Nanobody design against a Fusobacterium DUF2262 protein

The target is a DUF2262 domain-containing protein from Fusobacterium, possibly just one domain of it.

Target sequence: MENVKFFPDYKDVFIDEKLKYYFKPICTIGDYHFLTIDGIFCIKSYKFSENYYFGFKLKNGKYEFLGNIDCFGKNDVERLYEILERDFEENKKYYLDKKIKIANYVENILNKIEGIIFEEEQDLEYYIESFYCYNMAKYYYELKEKVVSVKALTENYGITPEDELLIDKEELKNCLGDFFVNIEDELELTPAPTEDMCVMGIEIIPFTMWGEIIGLLYDEKEDIIYLREQHS

Starting nanobody: QVQLVESGGGLVQPGGSLRLSCAASGSWSRISRVGWYRQAPGEQRESVASMGKYGRIKYADSVKGRFTISRDNAKNTVALQMNSLKPEDTAVYYCHAAERERPGYIHYWGQGTQVTVSS

Modelled complex:
């Protein structure tokens, strides 16, 4: 796994750093960044940002987003993110040491925030929940170089390194070796929409509430990378 | 799949009380919000009370202070205690649950229970 970088810094992933409010970098494989939008919904359609397909250009190792952030609606995501980030940076060691469960974290945050406007309160809860799941996993990886879900970290149910394997490394090596020609049957990926596009994918189970496949499709003619989320 | 069954409706005098209960079966792991809606004849269905996955409660202004929603996770039940009932509370009351699924939510509804407040 020498070519896989987990939890890359958003400054190494995005030309526009404000994309961190919406896209969570999971890993980089070769020159390609795998992102999730767990915690938010894509509710409007725009060119290069519709139906959970998001278009990017790769420029000097970073993504330029070709879509429209309004595809995620008008929720007060950016201000919420900054509150969550400040709280997490101050308290992340405490959260890990005390194994603060997702529910307790979310309840505590909800009691501390004010003036944050979401169309649906349950969307607010989803964003907070996913923020914690992602950032705890990232923080633990920075400390231990192991990818472990927040539920495993906080539920205290006896985890071995083999139980903590979140990505099938052998399948990931096969994907990297066939970067533009993916063997879909081995990864159960959706076929590319056109013959000029390649399908690459990883399965991310512990970071999402659902079994989720994060796919990258490459349009060679337009030199566009599409991020696709597929839910099982 | 989630199935919802209400009980506890009936006829009551103004100022009286009723307790509605909703029993749920099926998977609860992905339910993000539960609650009660009501619909009077000729009216749109409206939210009365709801409780999020993490315990935050919302009440319609018209019922604040009189109605109390509660949840018993061990029994998979949601209850609505209705006190100081008024004739305008007369409606069919529906148990509701929302399941998180992209691109939004799946909504489950009970069959409804009639509450009638009259002298």
């Amino acid at each position: 796994m020498e070519n896989v970088k987990f939890f890359p810094d958003y400054k190494d992933v995005f030309i526009d750093e404000k994309l961190k409010y919406y896209f969570k970098p999971i890993c980089t494989i070769g020159d390609y960044h795998f992102l999730t939008i767990d915690g938010i919904f894509c509710i409007k359609s725009y060119k290069f940002s519709e139906n959970y397909y998001f278009g990017f250009k790769l420029k000097n190792g970073k993504y330029e987003f070709l879509g429209n952030i309004d595809c995620f609606g008008k929720n007060d995501v950016e201000r919420l993110y900054e509150i969550l980030e400040r709280d997490f940076e101050e308290n992340k060691k405490y959260y890990l040491d005390k194994k603060i469960k997702i529910a307790n974290y979310v309840e505590n945050i909800l009691n501390k925030i004010e003036g944050i406007i979401f169309e649906e309160e349950q969307d607010l809860e989803y964003y907070i929940e996913s923020f914690y799941c992602y950032n705890m996993a990232k923080y633990y990886y920075e400390l231990k170089e192991k990818v472990v879900s927040v539920k495993a970290l906080t539920e205290n149910y006896g985890i071995t390194p083999e139980d903590e394997l979140l990505i099938d490394k052998e399948e990931l090596k096969n994907c990297l070796g066939d970067f533009f020609v993916n063997i879909e049957d081995e990864l159960e990926l959706t076929p590319a929409p056109t013959e000029d596009m390649c399908v690459m994918g990883i399965e991310i189970i512990p970071f999402t509430m659902w079994g989720e496949i994060i796919g990258l499709l490459y349009d060679e003619k337009e030199d566009i990378i599409y991020l696709r989320e597929q839910h099982s | 799949q989630v199935q919802l069954v209400e009980s506890g409706g009936g006829l009551v005098q103004p100022g009286g009380s009723l307790r509605l209960s909703c029993a749920a079966s099926g998977s609860w792991s992905r339910i993000s919000r539960v609650g009660w809606y009501r619909q009077a004849p000729g009216e749109q269905r409206e939210s009365v009370a709801s409780m999020g996955k993490y315990g935050r409660i919302k009440y319609a202004d018209s019922v604040k202070g009189r109605f109390t929603i509660s949840r018993d996770n061990a029994k998979n039940t949601v209850a609505l205690q209705m006190n100081s009932l008024k004739p305008e509370d007369t409606a069919v009351y529906y148990c509701h649950a929302a399941e998180r699924e992209r691109p939004g939510y799946i909504h489950y509804w009970g069959q409804g229970t009639q509450v009638t407040v009259s002298s």

The site combines acidic helical residues, including Glu121, Asp123, Glu125 and Glu129, with Gln122, Tyr126 and the aromatic loop residues Phe41, Tyr52, Trp210 and His231. Numbering runs sequentially along each chain, without an antibody scheme.

All structures and effects on binding described here come from computation, not experiment. Each variant is compared with the reference, the best design so far, which is initially the starting nanobody. Edits are always to the binder.

1. What happens with Ser29→Phe in CDR1 and Gly52→Leu in CDR2? The variant ranks better and becomes the reference. Leu52 rests against target Glu121 and Glu125, where glycine only grazed Glu125. Phe29 brushes target Trp210, whereas serine had no stable contact. Leucine plausibly fills space along the helix, but the paired edits cannot be credited separately.

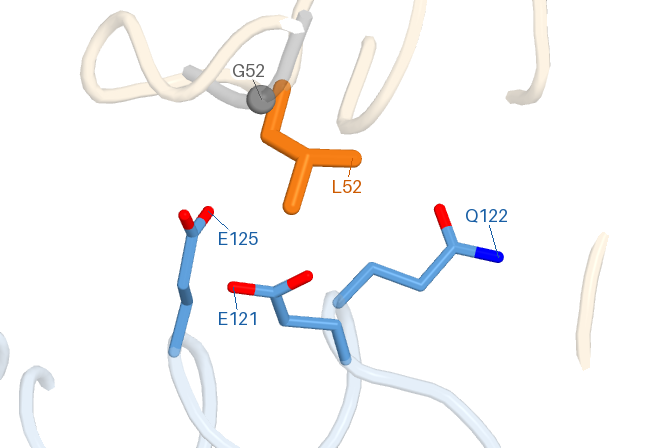
Gly52→Leu beside target Glu121, Gln122 and Glu125, with the old side chain gray, the new one orange and target residues blue. Throughout, dashed lines are the polar contacts of just the one model drawn; some don't hold up in repeat predictions, and the text doesn't count them.

2. How does Arg102→Pro in CDR3 fare? It scores above the reference and is carried forward. Arginine lay against target Ile37, Phe41, Tyr52 and His231 and formed a salt bridge with Glu229. Proline gives up that bridge and nestles among Phe41, Trp210 and His231, suggesting that a compact nonpolar ring suits this aromatic patch.

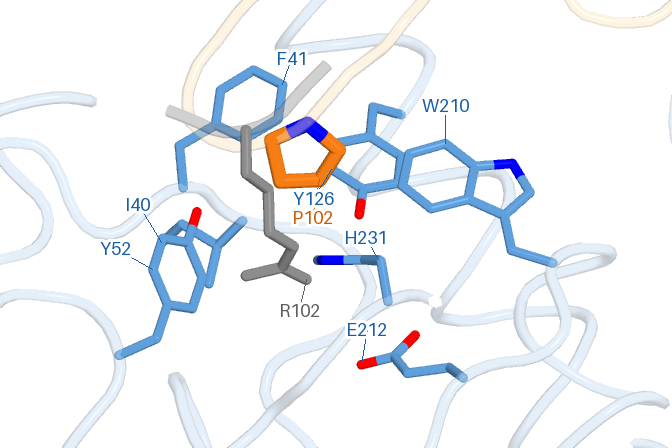
Arg102→Pro among target Phe41, Tyr52, Trp210 and His231.

3. What about Lys53→Ile in CDR2 with Pro102→Leu? The pair ranks far worse and is dropped. Isoleucine cannot reproduce lysine's salt bridge to target Glu129, and leucine replaces the ring that sat against Phe41, Trp210 and His231. The variant cannot be reliably placed on the target, and either edit could be responsible.

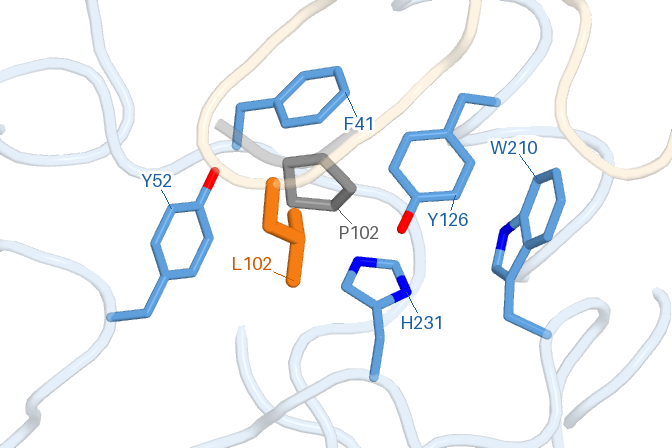
Pro102→Leu near target Phe41, Trp210 and His231.

4. What does Arg100→Trp do in CDR3? Computed binding goes down sharply, so arginine stays. It touched target Phe41, Tyr126 and Trp210 while pairing with Glu129. Tryptophan keeps only Tyr126, and binder Pro103 loses contact with target Tyr52. The position seems to need a long, flexible chain that lies along aromatic rings and ends in a positive charge.

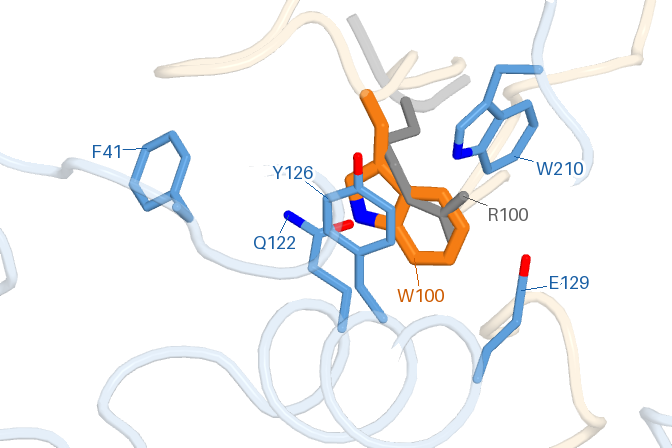
Arg100→Trp with target Phe41, Tyr126, Glu129 and Trp210.

5. Where do Ser32→Thr in CDR1 and Tyr54→Phe in CDR2 leave the design? It scores far below the reference, and neither edit is kept. Ser32 hydrogen-bonded to target Gln122, while Tyr54 covered Ala103, Val106, Glu125 and Glu129 and hydrogen-bonded to the last. No dependable binding arrangement emerges. Losing tyrosine's hydroxyl or adding threonine's methyl group could be the cause.

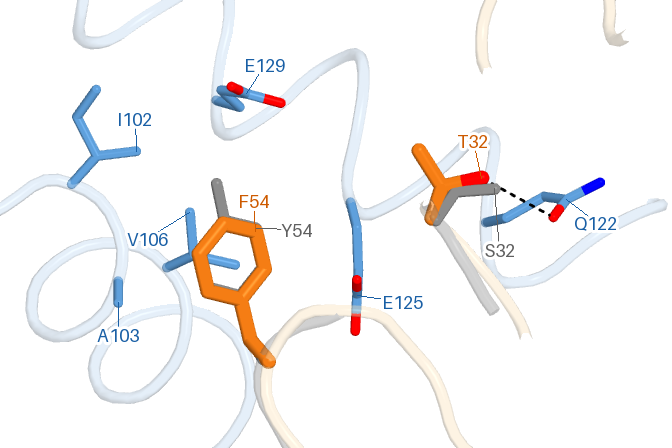
Tyr54→Phe and Ser32→Thr near target Ala103, Val106, Gln122, Glu125 and Glu129.

6. What follows from Arg100→Ile with Pro103→Val in CDR3? The variant ranks worse and is set aside. Valine preserves proline's contact with target Tyr52. Isoleucine, like tryptophan earlier, retains only target Tyr126 and loses the Glu129 salt bridge, and binder Pro102 slips off target Phe41. The contacts point toward position 100, though valine may contribute.

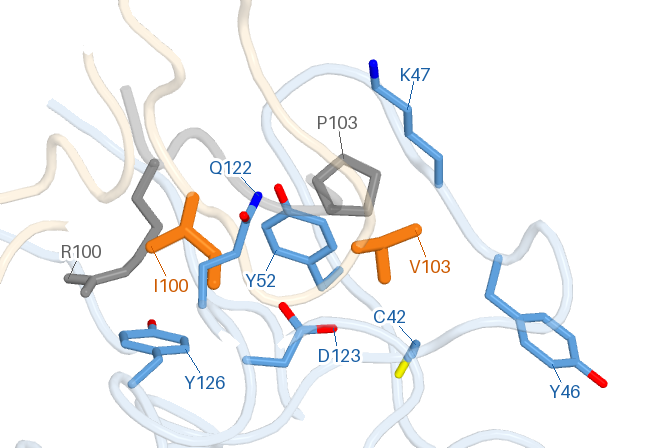
Arg100→Ile and Pro103→Val with target Tyr52, Gln122, Asp123 and Tyr126.

7. How does the design respond to Tyr105→Ser in CDR3? Computed binding goes down steeply, and the reference stands. Tyrosine leaned on target Phe41, Gln122 and Asp123, hydrogen-bonding to Asp123, whereas serine makes no lasting contact. The nanobody shifts: its Ser32 loses the bond to target Gln122, and its Arg100 leaves Tyr126 and Glu129. New contacts, such as binder Phe29 against target Trp210, apparently fail to compensate.

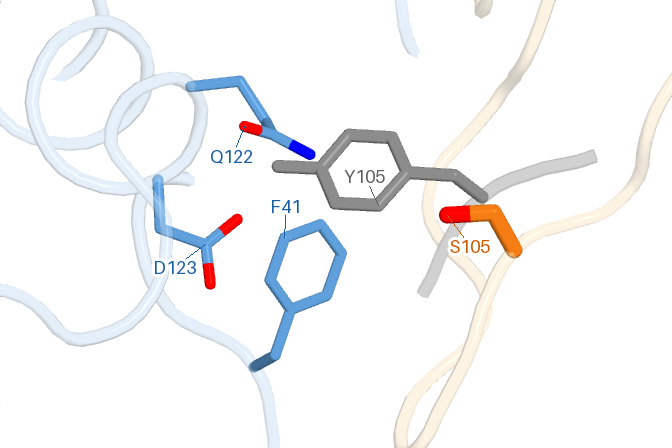
Tyr105→Ser beside target Phe41, Gln122 and Asp123.

8. What if Lys53→Thr accompanies Tyr105→Arg? This variant scores far below the reference and is discarded. Threonine removes the charge that paired with target Glu129, and arginine removes the ring that met Phe41, Gln122 and Asp123. Arginine could in principle pair with Asp123, but the modelled placement is too uncertain to show new contacts or assign blame.

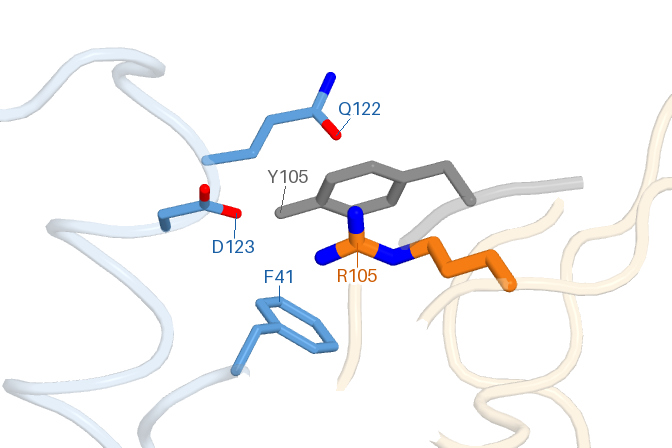
Tyr105→Arg near target Phe41, Gln122 and Asp123.

9. How do Ser32→Asn and Pro103→Leu perform together? They rank far worse, and both are dropped. Serine bonded to target Gln122 and proline rested on target Tyr52. The larger replacements might crowd those spots, or losing proline might loosen CDR3, but without a trustworthy model of the complex these remain guesses.

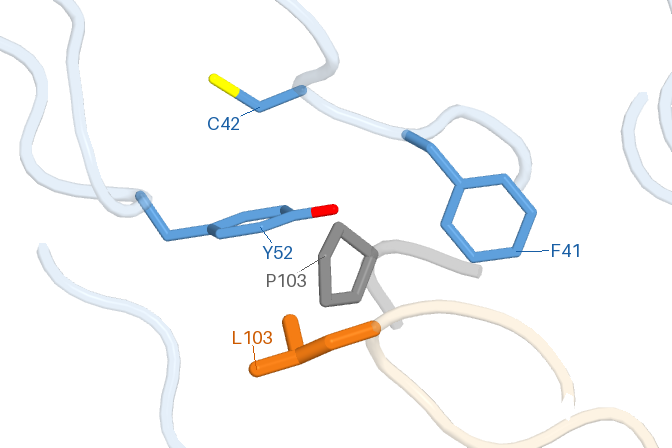
Pro103→Leu with target Phe41, Cys42 and Tyr52.

10. What is the effect of Arg33→Ile in CDR1? Computed binding goes down, so Arg33 remains. Isoleucine still touches target Gln122 but forfeits the salt bridge to Glu120. Binder Ser32 also loses its hydrogen bond to Gln122, although Pro102 gains contact with target Tyr52. Nonpolar contact seems an incomplete substitute for polar bonds on this acidic stretch.

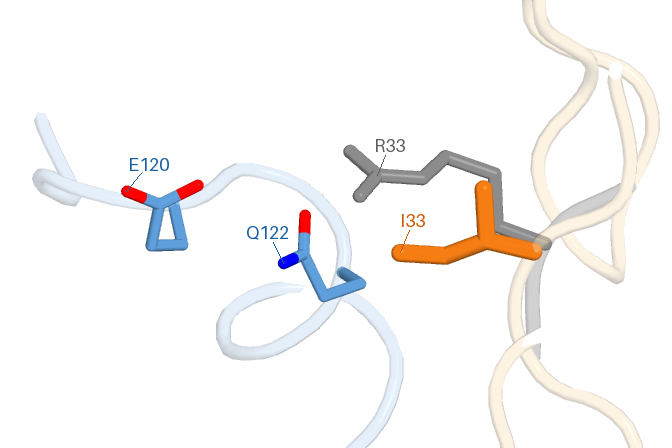
Arg33→Ile beside target Glu120 and Gln122.

11. How does Gly104→Ile in CDR3 compare? It scores below the reference and is not retained. Both residues merely skim target Phe41, so the contacts do not explain the result. Glycine may permit a backbone shape that branched isoleucine resists.

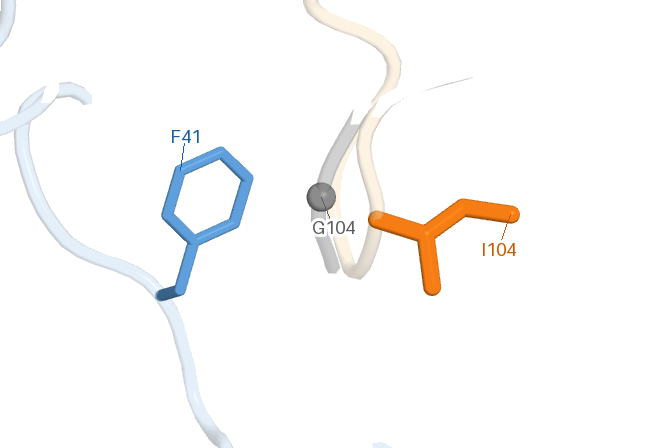
Gly104→Ile next to target Phe41.

12. What comes of Pro102→Ser with Gly104→Asn? The variant ranks far worse, leaving the reference unchanged. Serine keeps target Trp210 but loses Phe41 and His231, while asparagine, like glycine, hardly reaches Phe41. Binder Arg56 gains contact with target Leu110. Thinner coverage of the aromatic patch or an altered loop shape could account for the drop.

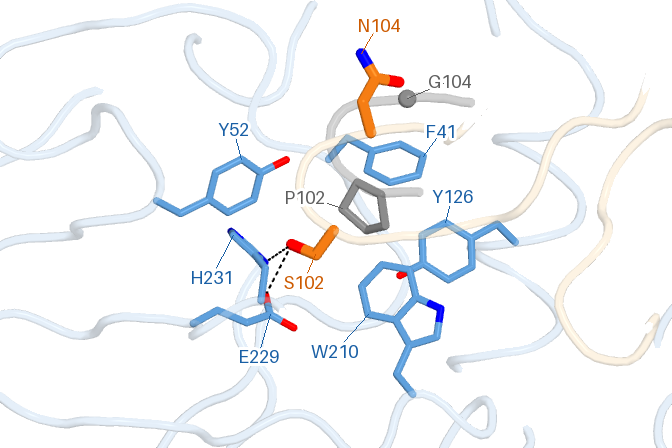
Pro102→Ser and Gly104→Asn among target Phe41, Trp210 and His231.

13. What happens with Tyr105→Phe? The design scores far below the reference, so tyrosine stays. Phenylalanine meets target Glu120 and Gln122, abandoning Phe41 and Asp123. Again the nanobody shifts, breaking the bond from its Ser32 to target Gln122, and its Arg100 trades target Tyr126 and Glu129 for Asp123. Since only a hydroxyl is removed, tyrosine's hydrogen bond to Asp123 probably helps position the binder.

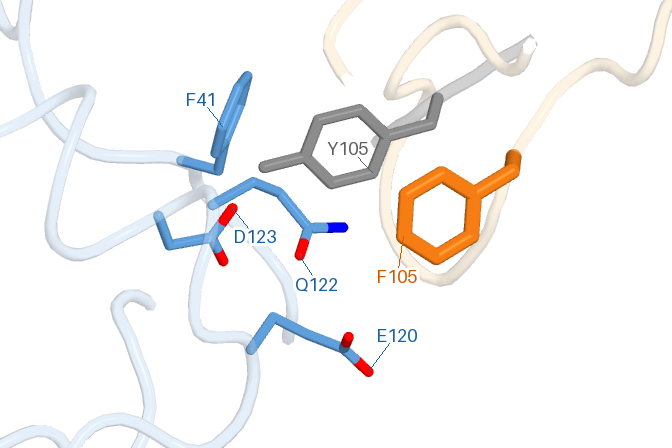
Tyr105→Phe with target Phe41, Glu120, Gln122 and Asp123.

14. Where do Glu101→Arg and His107→Asp in CDR3 take the design? Computed binding goes up, and this variant becomes the reference. Glu101 grazed target Trp210, Arg101 grazes Ser232, and neither residue at 107 holds a target contact. Elsewhere, binder Phe29 settles against target Thr208. The direct contacts explain little. A positive charge at 101 may suit the acidic target, but neither edit is tested alone.

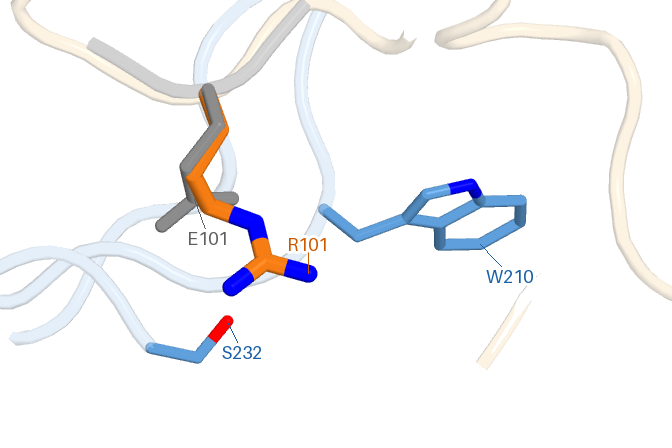
Glu101→Arg near target Trp210 and Ser232.

15. What does Tyr105→Ala do to this reference? The variant ranks far worse and is dropped. Alanine keeps none of tyrosine's contacts with target Phe41, Gln122 and Asp123. Binder Arg100 moves from target Tyr126 and Glu129 to Gln122 and Asp123, and binder Phe29 leaves Thr208. As with serine and phenylalanine, removing tyrosine appears to unsettle the neighboring interface.

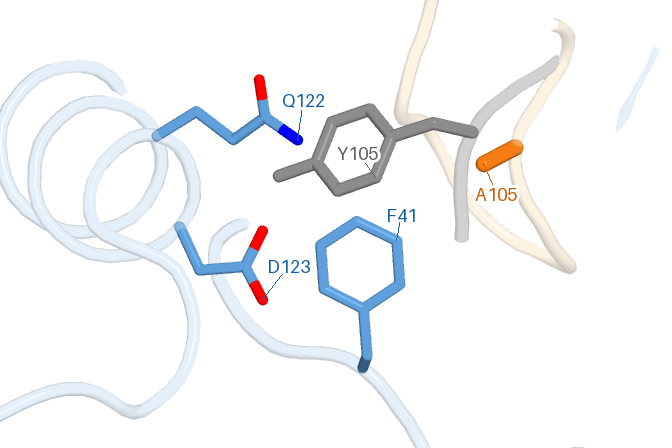
Tyr105→Ala beside target Phe41, Gln122 and Asp123.

16. How does Ser32→Ala fare? It scores below the reference, which keeps serine. Alanine still rests against target Gln122, but its side chain cannot hydrogen-bond to it. The hydroxyl therefore seems useful, though the earlier variant containing threonine cautions that size may matter too.

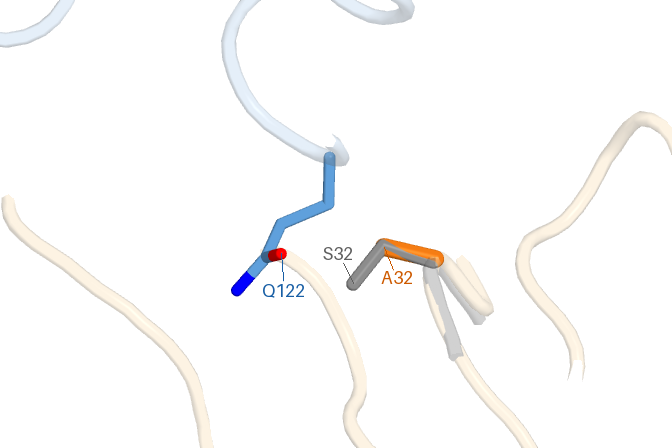
Ser32→Ala next to target Gln122.

The best design overall is variant 14, carrying Ser29→Phe, Gly52→Leu, Glu101→Arg, Arg102→Pro and His107→Asp. It ranks far better than the starting nanobody, and its interface is predicted with moderate confidence.

Final sequence: QVQLVESGGGLVQPGGSLRLSCAASGSWFRISRVGWYRQAPGEQRESVASMLKYGRIKYADSVKGRFTISRDNAKNTVALQMNSLKPEDTAVYYCHAAERRPPGYIDYWGQGTQVTVSS

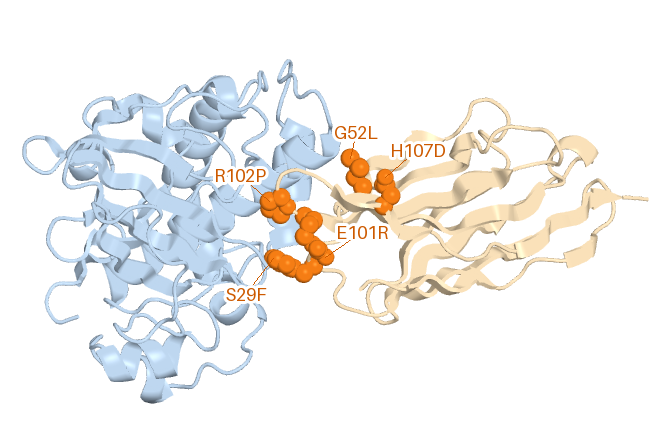
The whole final complex, with the target pale blue, the binder pale orange and side chains that differ from the start as orange spheres.

Along the target's acidic helices, the predictions favor positive charges and hydroxyl groups. Single edits support binder Tyr105 bonding to Asp123, Arg100 reaching Glu129, Ser32 bonding to Gln122, and arginine at 33. Binder Lys53 and Tyr54 also engage target Glu129 but are changed only alongside other edits, while Arg56, which pairs with target Glu121, is untested.

At the aromatic loops, the predictions favor compact proline at binder position 102, with Pro103 on target Tyr52 and glycine retained at 104. Hydrophobic Phe29 and Leu52 add contact, the former with target Lys151, Thr208 and Met209 and the latter with Glu121, Gln122 and Glu125. They are supported only as a pair, as are Arg101 and Asp107. The changes to avoid, by these predictions, are replacing Tyr105 even with phenylalanine, exchanging Arg100 or Arg33 for a hydrophobic residue, removing the hydroxyl of Ser32, and adding bulk at 104.